Interviewer: The target is a bacterial PadR family transcriptional regulator: MEDLERQLKRGTLEMILLHMLAEEPRYGYELVSQLDERTGGAFSMKEGTLYPVLYRLEDRGLIEAEWSQPQRGVPRKYYRRTDAGTRHLEELRAQWSAFVDSVERLLASSGPARASDRSD

The starting design is an 84-residue minibinder: MARRRRELTPEEVDEIIDRYADAFRNVARKMPDPKQLDYLQRQFFEAIEDEEQLSEDQKDEILDALLEEYDKAMRAFEERRRRR

Here is the predicted structure of the unmutated complex.
Amino acid sequence: MEDLERQLKRGTLEMILLHMLAEEPRYGYELVSQLDERTGGAFSMKEGTLYPVLYRLEDRGLIEAEWSQPQRGVPRKYYRRTDAGTRHLEELRAQWSAFVDSVERLLASSGPARASDRSD
Amino acid sequence: MARRRRELTPEEVDEIIDRYADAFRNVARKMPDPKQLDYLQRQFFEAIEDEEQLSEDQKDEILDALLEEYDKAMRAFEERRRRR
Repeated sequence: MEDLERQLKRGTLEMILLHMLAEEPRYGYELVSQLDERTGGAFSMKEGTLYPVLYRLEDRGLIEAEWSQPQRGVPRKYYRRTDAGTRHLEELRAQWSAFVDSVERLLASSGPARASDRSD
Repeated sequence: MARRRRELTPEEVDEIIDRYADAFRNVARKMPDPKQLDYLQRQFFEAIEDEEQLSEDQKDEILDALLEEYDKAMRAFEERRRRR
């Protein structure tokens, strides 16, 4: 059985990447390091896990790639969020909030073992 | 239930990983710049994502191995440029 944490990471990764790319354009390596740093290691993942998601977002026009133009060294690929990506993030955040609200309301009902006690 | 896929043995998965990694290395040596290496990586990732016999965990394993080869190729390219 796949644990809950892994399932939640998979289910939220698009939303999180679109959020992070709103702040500024980023390289793929930066996304990994920022996720790890900002969550204190809770959202740690390998860069290879991110690329299929980045490619899907790019194919849908939600992000786009640019290449740096250094005088020396190699050009490097970085991503930024498009206007369509911004609208999609708003949809994803609304869906996430509604889902979290529903789960929290159910949990706040004190569970089945306590249903009669609540009527008191 | 939906149509079942045949389960691959660990040895068959390792063979697939080796095939993808070897194919990537062979083509990557011929790529003259980072944009072509990126294009190559994308083509390989798409091929792996399309493999119906692989589980999601198996795909992740192959993608991680492929990214390591991409990183090696990118570093080798950077080293060659510095020596110029």

Where do they meet?

Designer: The binder's second and third helices lie against a helical target surface bearing Tyr51, Pro52 and Tyr55, and reach strand residues Trp67 and Lys77 and the loop around Val74. Every structure and binding outcome here is a computer prediction, not a measurement.

Interviewer: Taking that design as the baseline, does tyrosine in place of its Glu78 make a stronger or weaker binder?

Designer: Neither; predicted binding is equivalent, so the baseline stays. The ring keeps contact with target Val74 and adds Pro75, perhaps offsetting the lost salt bridge to Arg76.

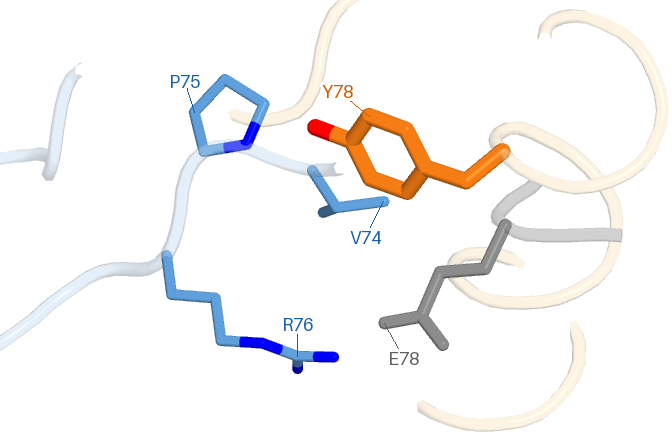
Tyrosine in place of Glu78 near target Val74, Pro75 and Arg76, with the old side chain gray, the new orange and the target blue. Dashes in these pictures mark polar contacts in a single prediction; some don't hold up in repeat predictions, and the text doesn't count them.

Interviewer: Would valine in place of Phe45, in the second helix, be a step backward?

Designer: More like standing still, in the prediction, and it is not kept. Valine gives up target Tyr51 but still touches Pro52 and Tyr55, so the ring seems dispensable.

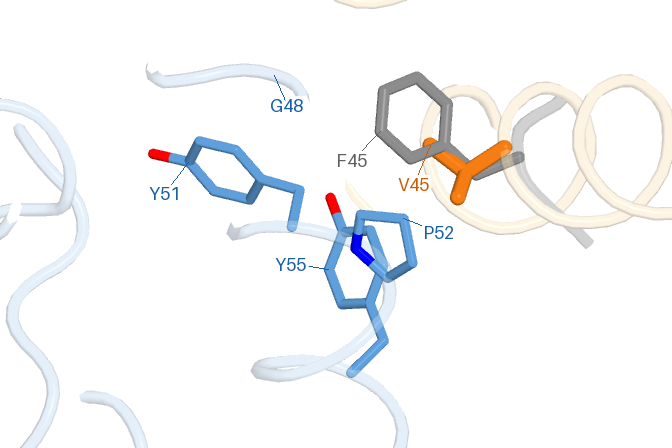
Valine in place of Phe45 near target Tyr51, Pro52 and Tyr55.

Interviewer: How does tyrosine in place of Phe77, in the third helix, compare?

Designer: It is predicted to outperform the baseline and replaces it. The ring shifts from target Val74 to Pro75. Aromatic rings sit well against proline, though the hydroxyl's role is unclear.

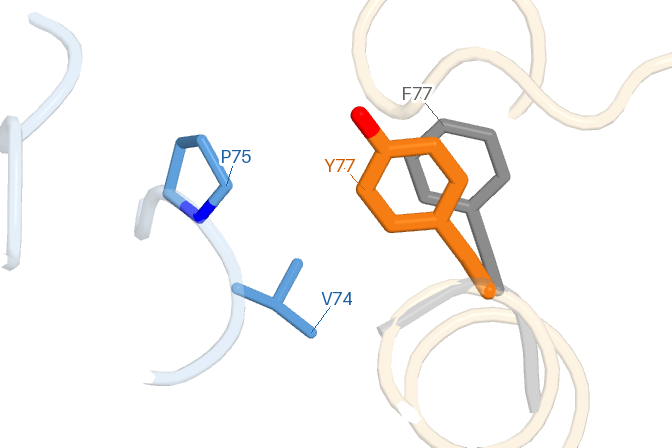
Tyrosine in place of Phe77 near target Val74 and Pro75, with the old binder overlaid on the new pose.

Interviewer: With Tyr77 present, would valine in place of Phe45 strengthen the grip?

Designer: Yes, modelled binding strengthens, and valine joins the baseline. Again it keeps target Pro52 and Tyr55 and leaves Tyr51. Those contacts don't explain the different outcome, which seems to depend on the background.

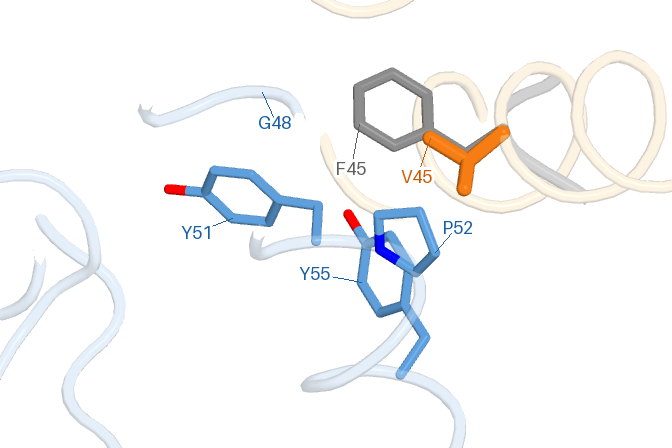
Valine in place of Phe45 beside target Tyr51, Pro52 and Tyr55.

Interviewer: Briefly, what about histidine in place of Arg42 with phenylalanine in place of Leu63?

Designer: Together they severely impair predicted binding, and the complex cannot be modelled reliably. Arg42 forms salt bridges with target Glu58 and Asp59, while Leu63 rests against Gly48 and Pro52. Lost charge or added bulk could be responsible.

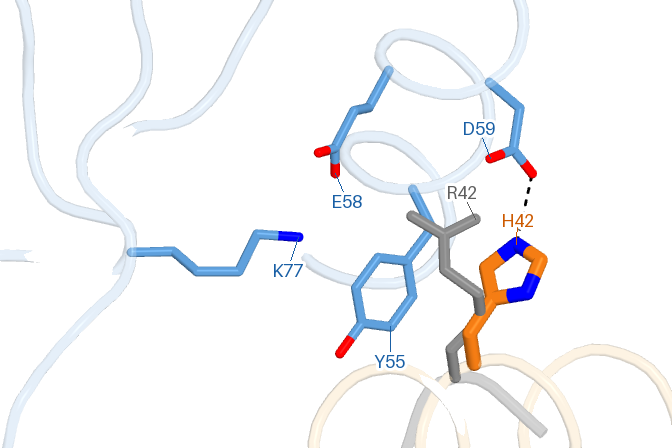
Histidine in place of Arg42 near target Tyr55, Glu58 and Asp59.

Interviewer: How does tyrosine in place of Glu78 fare on the current baseline?

Designer: Worse, by prediction. Here the glutamate hydrogen-bonds to the backbone of target Gly73. Tyrosine trades that for contact with Val74 and Pro75, while binder Pro34 and Tyr77 lose Pro75, suggesting it displaces useful neighbours.

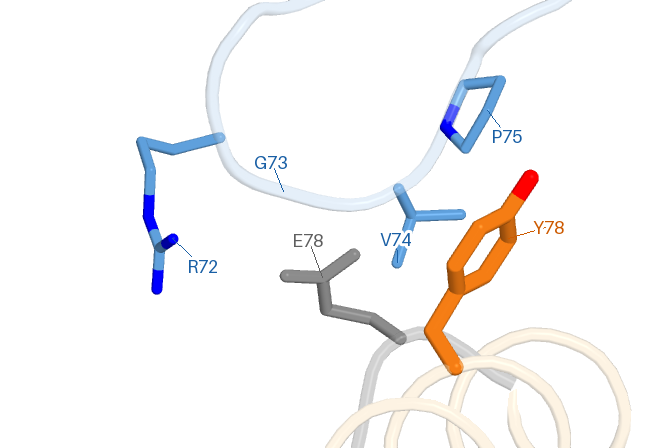
Tyrosine in place of Glu78 near target Gly73, Val74 and Pro75.

Interviewer: Is the design with tryptophan in place of Pro34 stronger or weaker?

Designer: Weaker, as computed. Both residues touch target Trp67 and Pro75, but binder Lys35 now loses Trp67 and Tyr77 loses Pro75. The large ring probably crowds this corner.

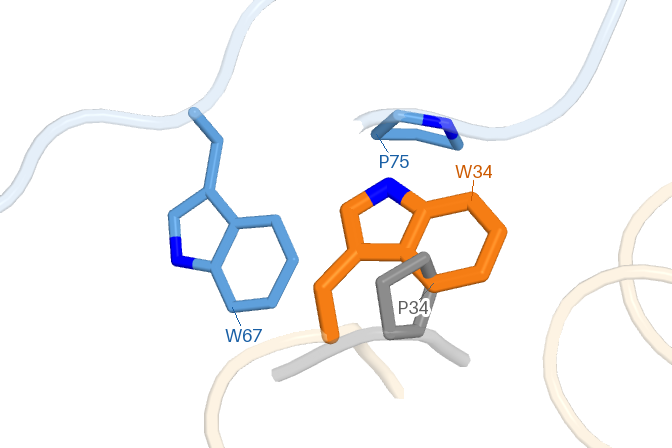
Tryptophan in place of Pro34 near target Trp67 and Pro75.

Interviewer: Would leucine in place of Asp60, in the third helix, be a setback?

Designer: Yes, predicted binding worsens sharply, with no dependable placement on the target. Aspartate hydrogen-bonds to target Thr49, which leucine's side chain cannot do.

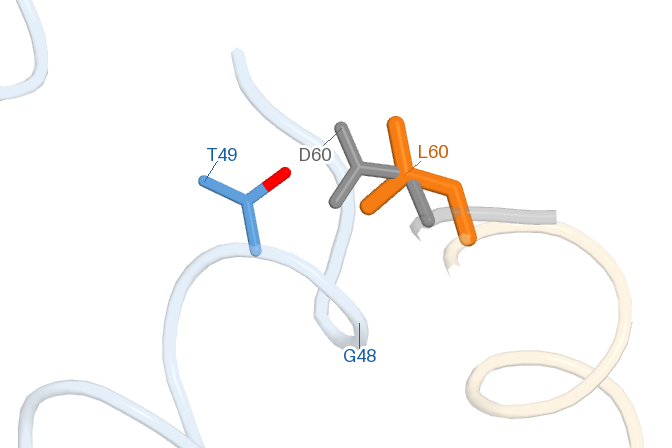
Leucine in place of Asp60 near target Gly48 and Thr49.

Interviewer: Evaluate arginine in place of Asp60.

Designer: It is expected to underperform badly, and its position is uncertain too. Arginine is polar, but long and positive, with target Arg6 and Arg10 nearby. Both substitutions suggest this spot suits a short acid.

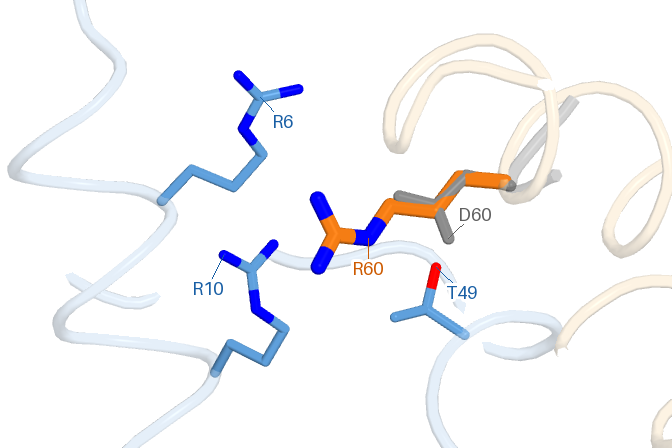
Arginine in place of Asp60, overlaid on the baseline pose, near target Arg6, Arg10 and Thr49.

Interviewer: Would tryptophan in place of Leu63 tighten the hold?

Designer: No, the modelled hold is much weaker. Tryptophan still meets target Gly48 and Pro52, but binder Asp60 loses Thr49 and Asp64 loses its hydrogen bond to the Gly48 backbone. The bulk may prop the helix away.

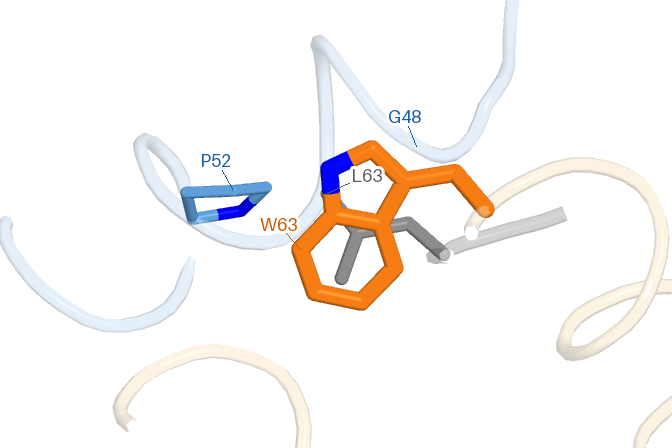
Tryptophan in place of Leu63 near target Gly48 and Pro52.

Interviewer: And arginine in place of Leu63?

Designer: It greatly impairs predicted binding, leaving no trustworthy arrangement. Leucine's patch on target Gly48 and Pro52 offers no countercharge. Every replacement here is larger than leucine, so space may matter too.

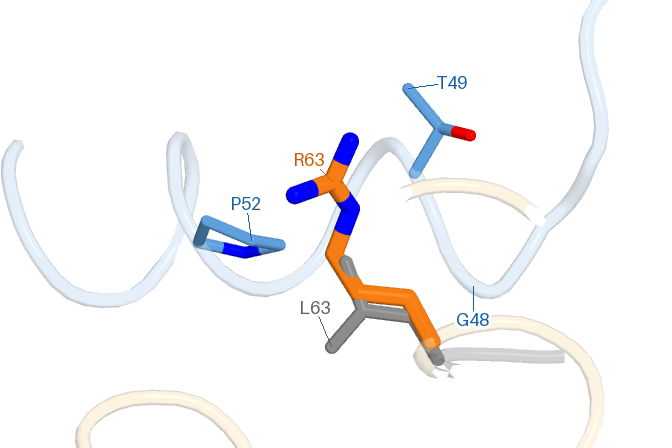
Arginine in place of Leu63, overlaid on the baseline pose, near target Gly48, Thr49 and Pro52.

Interviewer: How does isoleucine in place of Val45 fare?

Designer: It fares worse in the prediction. It touches the same target Pro52 and Tyr55, and binder Tyr77 even gains Val74, so the contacts give no reason. With phenylalanine also behind valine in this background, smaller may fit better.

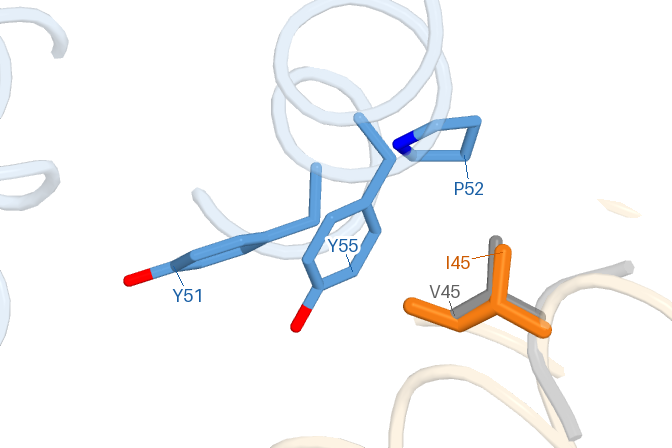
Isoleucine in place of Val45 near target Tyr51, Pro52 and Tyr55.

Interviewer: Stronger or weaker with leucine in place of Tyr70?

Designer: Weaker, computationally, although binder Asp60 gains a salt bridge to target Arg10. The tyrosine only grazes target Trp67, and leucine makes no lasting contact. The ring might instead support the binder's own fold.

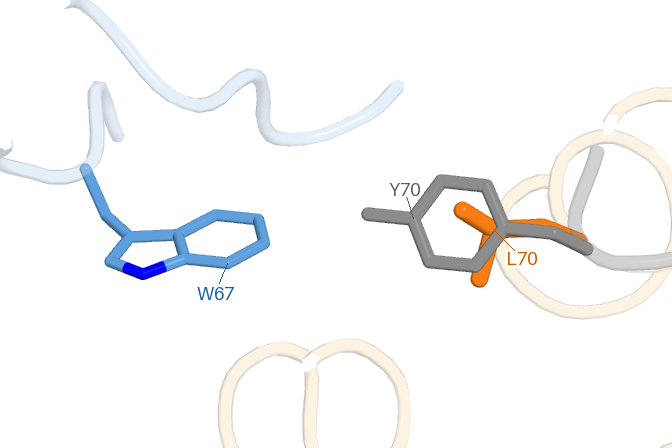
Leucine in place of Tyr70 near target Trp67.

Interviewer: Would aspartate in place of Glu46, with lysine in place of Arg81, be a step backward?

Designer: Yes, predicted binding worsens. Neither acid holds a target contact, while lysine drops the arginine's hydrogen bond to the backbone of target Pro70. Binder Pro34 loses Trp67 and Tyr77 loses Pro75, despite new salt bridges to target Arg10. Neither mutation can be blamed alone.

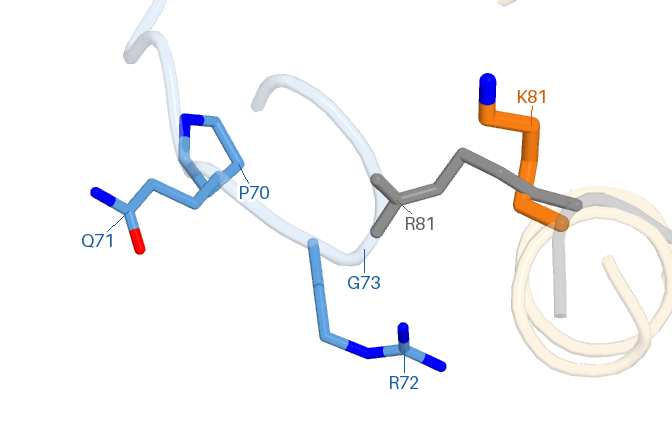
Lysine in place of Arg81 near the target stretch from Pro70 to Gly73.

Interviewer: Assess tyrosine in place of Arg81.

Designer: It is predicted to fall below the baseline. The ring lies against target Gly73 and Val74 but lacks the bond to Pro70, and binder contacts with Pro75 and Thr49 also go. Arginine's backbone bond may help position this end.

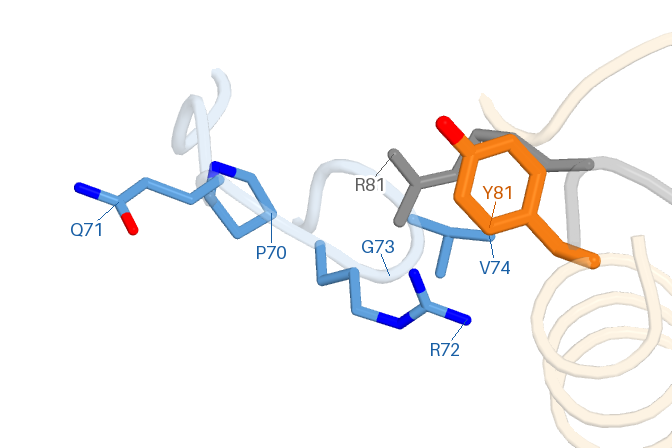
Tyrosine in place of Arg81 near target Pro70, Gly73 and Val74.

Interviewer: Would arginine in place of Gln41, with asparagine in place of Glu49, strengthen the grip?

Designer: No, the computed grip weakens. Arginine keeps glutamine's hydrogen bond to target Tyr55 and adds one to Tyr51, while asparagine still touches Pro52. These contacts don't account for the decline.

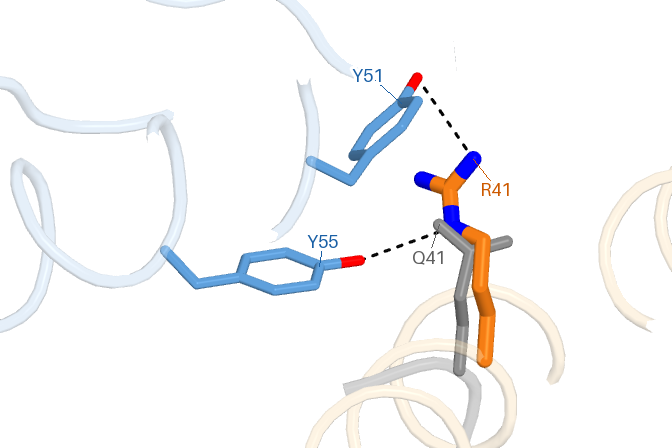
Arginine in place of Gln41 near target Tyr51 and Tyr55.

Interviewer: In brief, lysine in place of Arg42 with asparagine in place of Asp64?

Designer: They greatly improve predicted binding and become the baseline. Lysine keeps target Tyr55 and the Asp59 salt bridge, giving up Glu58 but no longer sitting close to positively charged Lys77. Asparagine loses the salt bridge to target Lys46, keeps the Gly48 backbone bond and adds a hydrogen bond to Thr49. Binder Asp38 also gains a backbone hydrogen bond with target Tyr55. Less repulsion and better hydrogen bonding may both help, but the credit belongs to the pair.

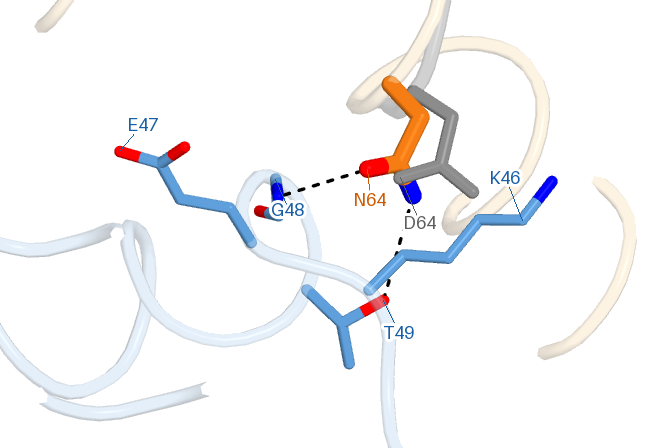
Asparagine in place of Asp64 near target Lys46, Gly48 and Thr49.

Interviewer: How does histidine in place of Asp71 fare?

Designer: Far worse, as modelled. The aspartate has no stable target contact, and histidine merely brushes target Glu47. Binder Asp38 loses its backbone bond with Tyr55, so the harm may be indirect.

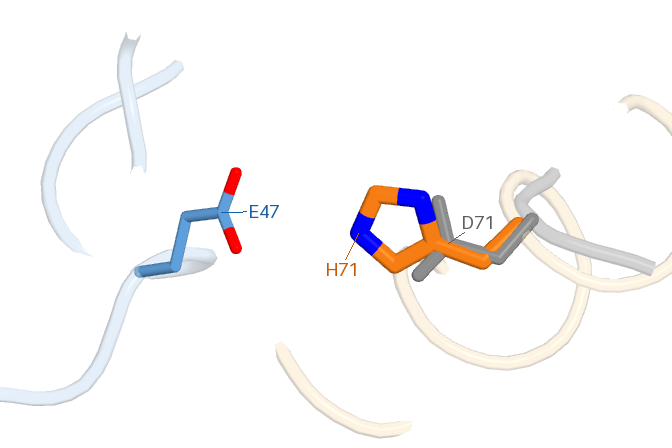
Histidine in place of Asp71 near target Glu47.

Interviewer: Is the design with histidine in place of Glu78 stronger or weaker?

Designer: Much weaker, by prediction. Contact moves from target Gly73 and Val74 to Pro75, and the Asp38 backbone bond again disappears. Like tyrosine, this ring may intrude where binder Tyr77 sits.

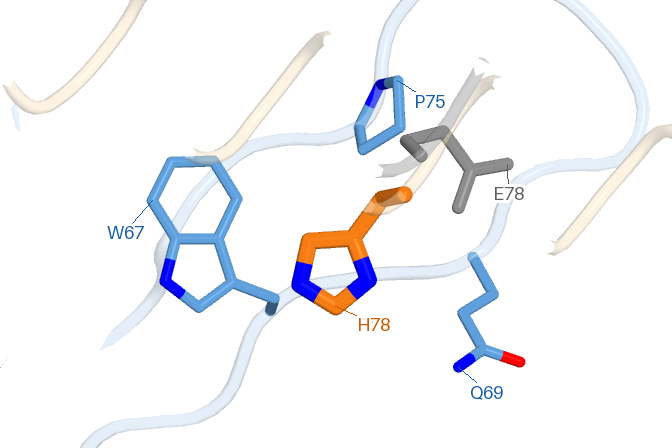
Histidine in place of Glu78 near target Trp67, Gln69 and Pro75, with the old binder overlaid on the new pose.

Interviewer: Which design is best overall?

Designer: The one carrying Lys42, Val45, Asn64 and Tyr77. It is predicted to bind far better than the start, with a confidently modelled interface: MARRRRELTPEEVDEIIDRYADAFRNVARKMPDPKQLDYLQKQFVEAIEDEEQLSEDQKDEILNALLEEYDKAMRAYEERRRRR

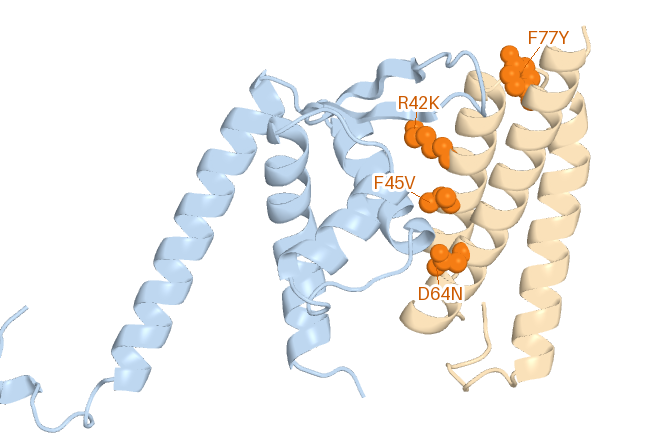
The final complex, with the target pale blue, the binder pale orange and the changed side chains as orange spheres.

Interviewer: What does this target want from a binder?

Designer: The predictions favor modest hydrophobic side chains around target Pro52, namely binder Val45 and Leu63, with polar partners alongside. Binder Asp38 and Gln41 hydrogen-bond to target Tyr55, and Asp38 also pairs with Lys77. Binder Lys42 and Asn64, favored as a pair, supply a positive charge for target Asp59 and an amide for Gly48 and Thr49. Position 60 suits a short acid facing target Thr49 and Arg6.

Toward target Trp67 and the loop, they favor compact Pro34, an aromatic Tyr77 against target Pro75, and keeping the binder's Glu78 and Arg81.

They disfavor extra bulk at binder positions 34, 45 and 63, leucine or arginine at 60, and rings at 78 once Tyr77 is present. Even binder Tyr70 and Asp71, which hardly meet the target, seem best left alone, and a new contact is a poor bargain if it costs neighbouring ones.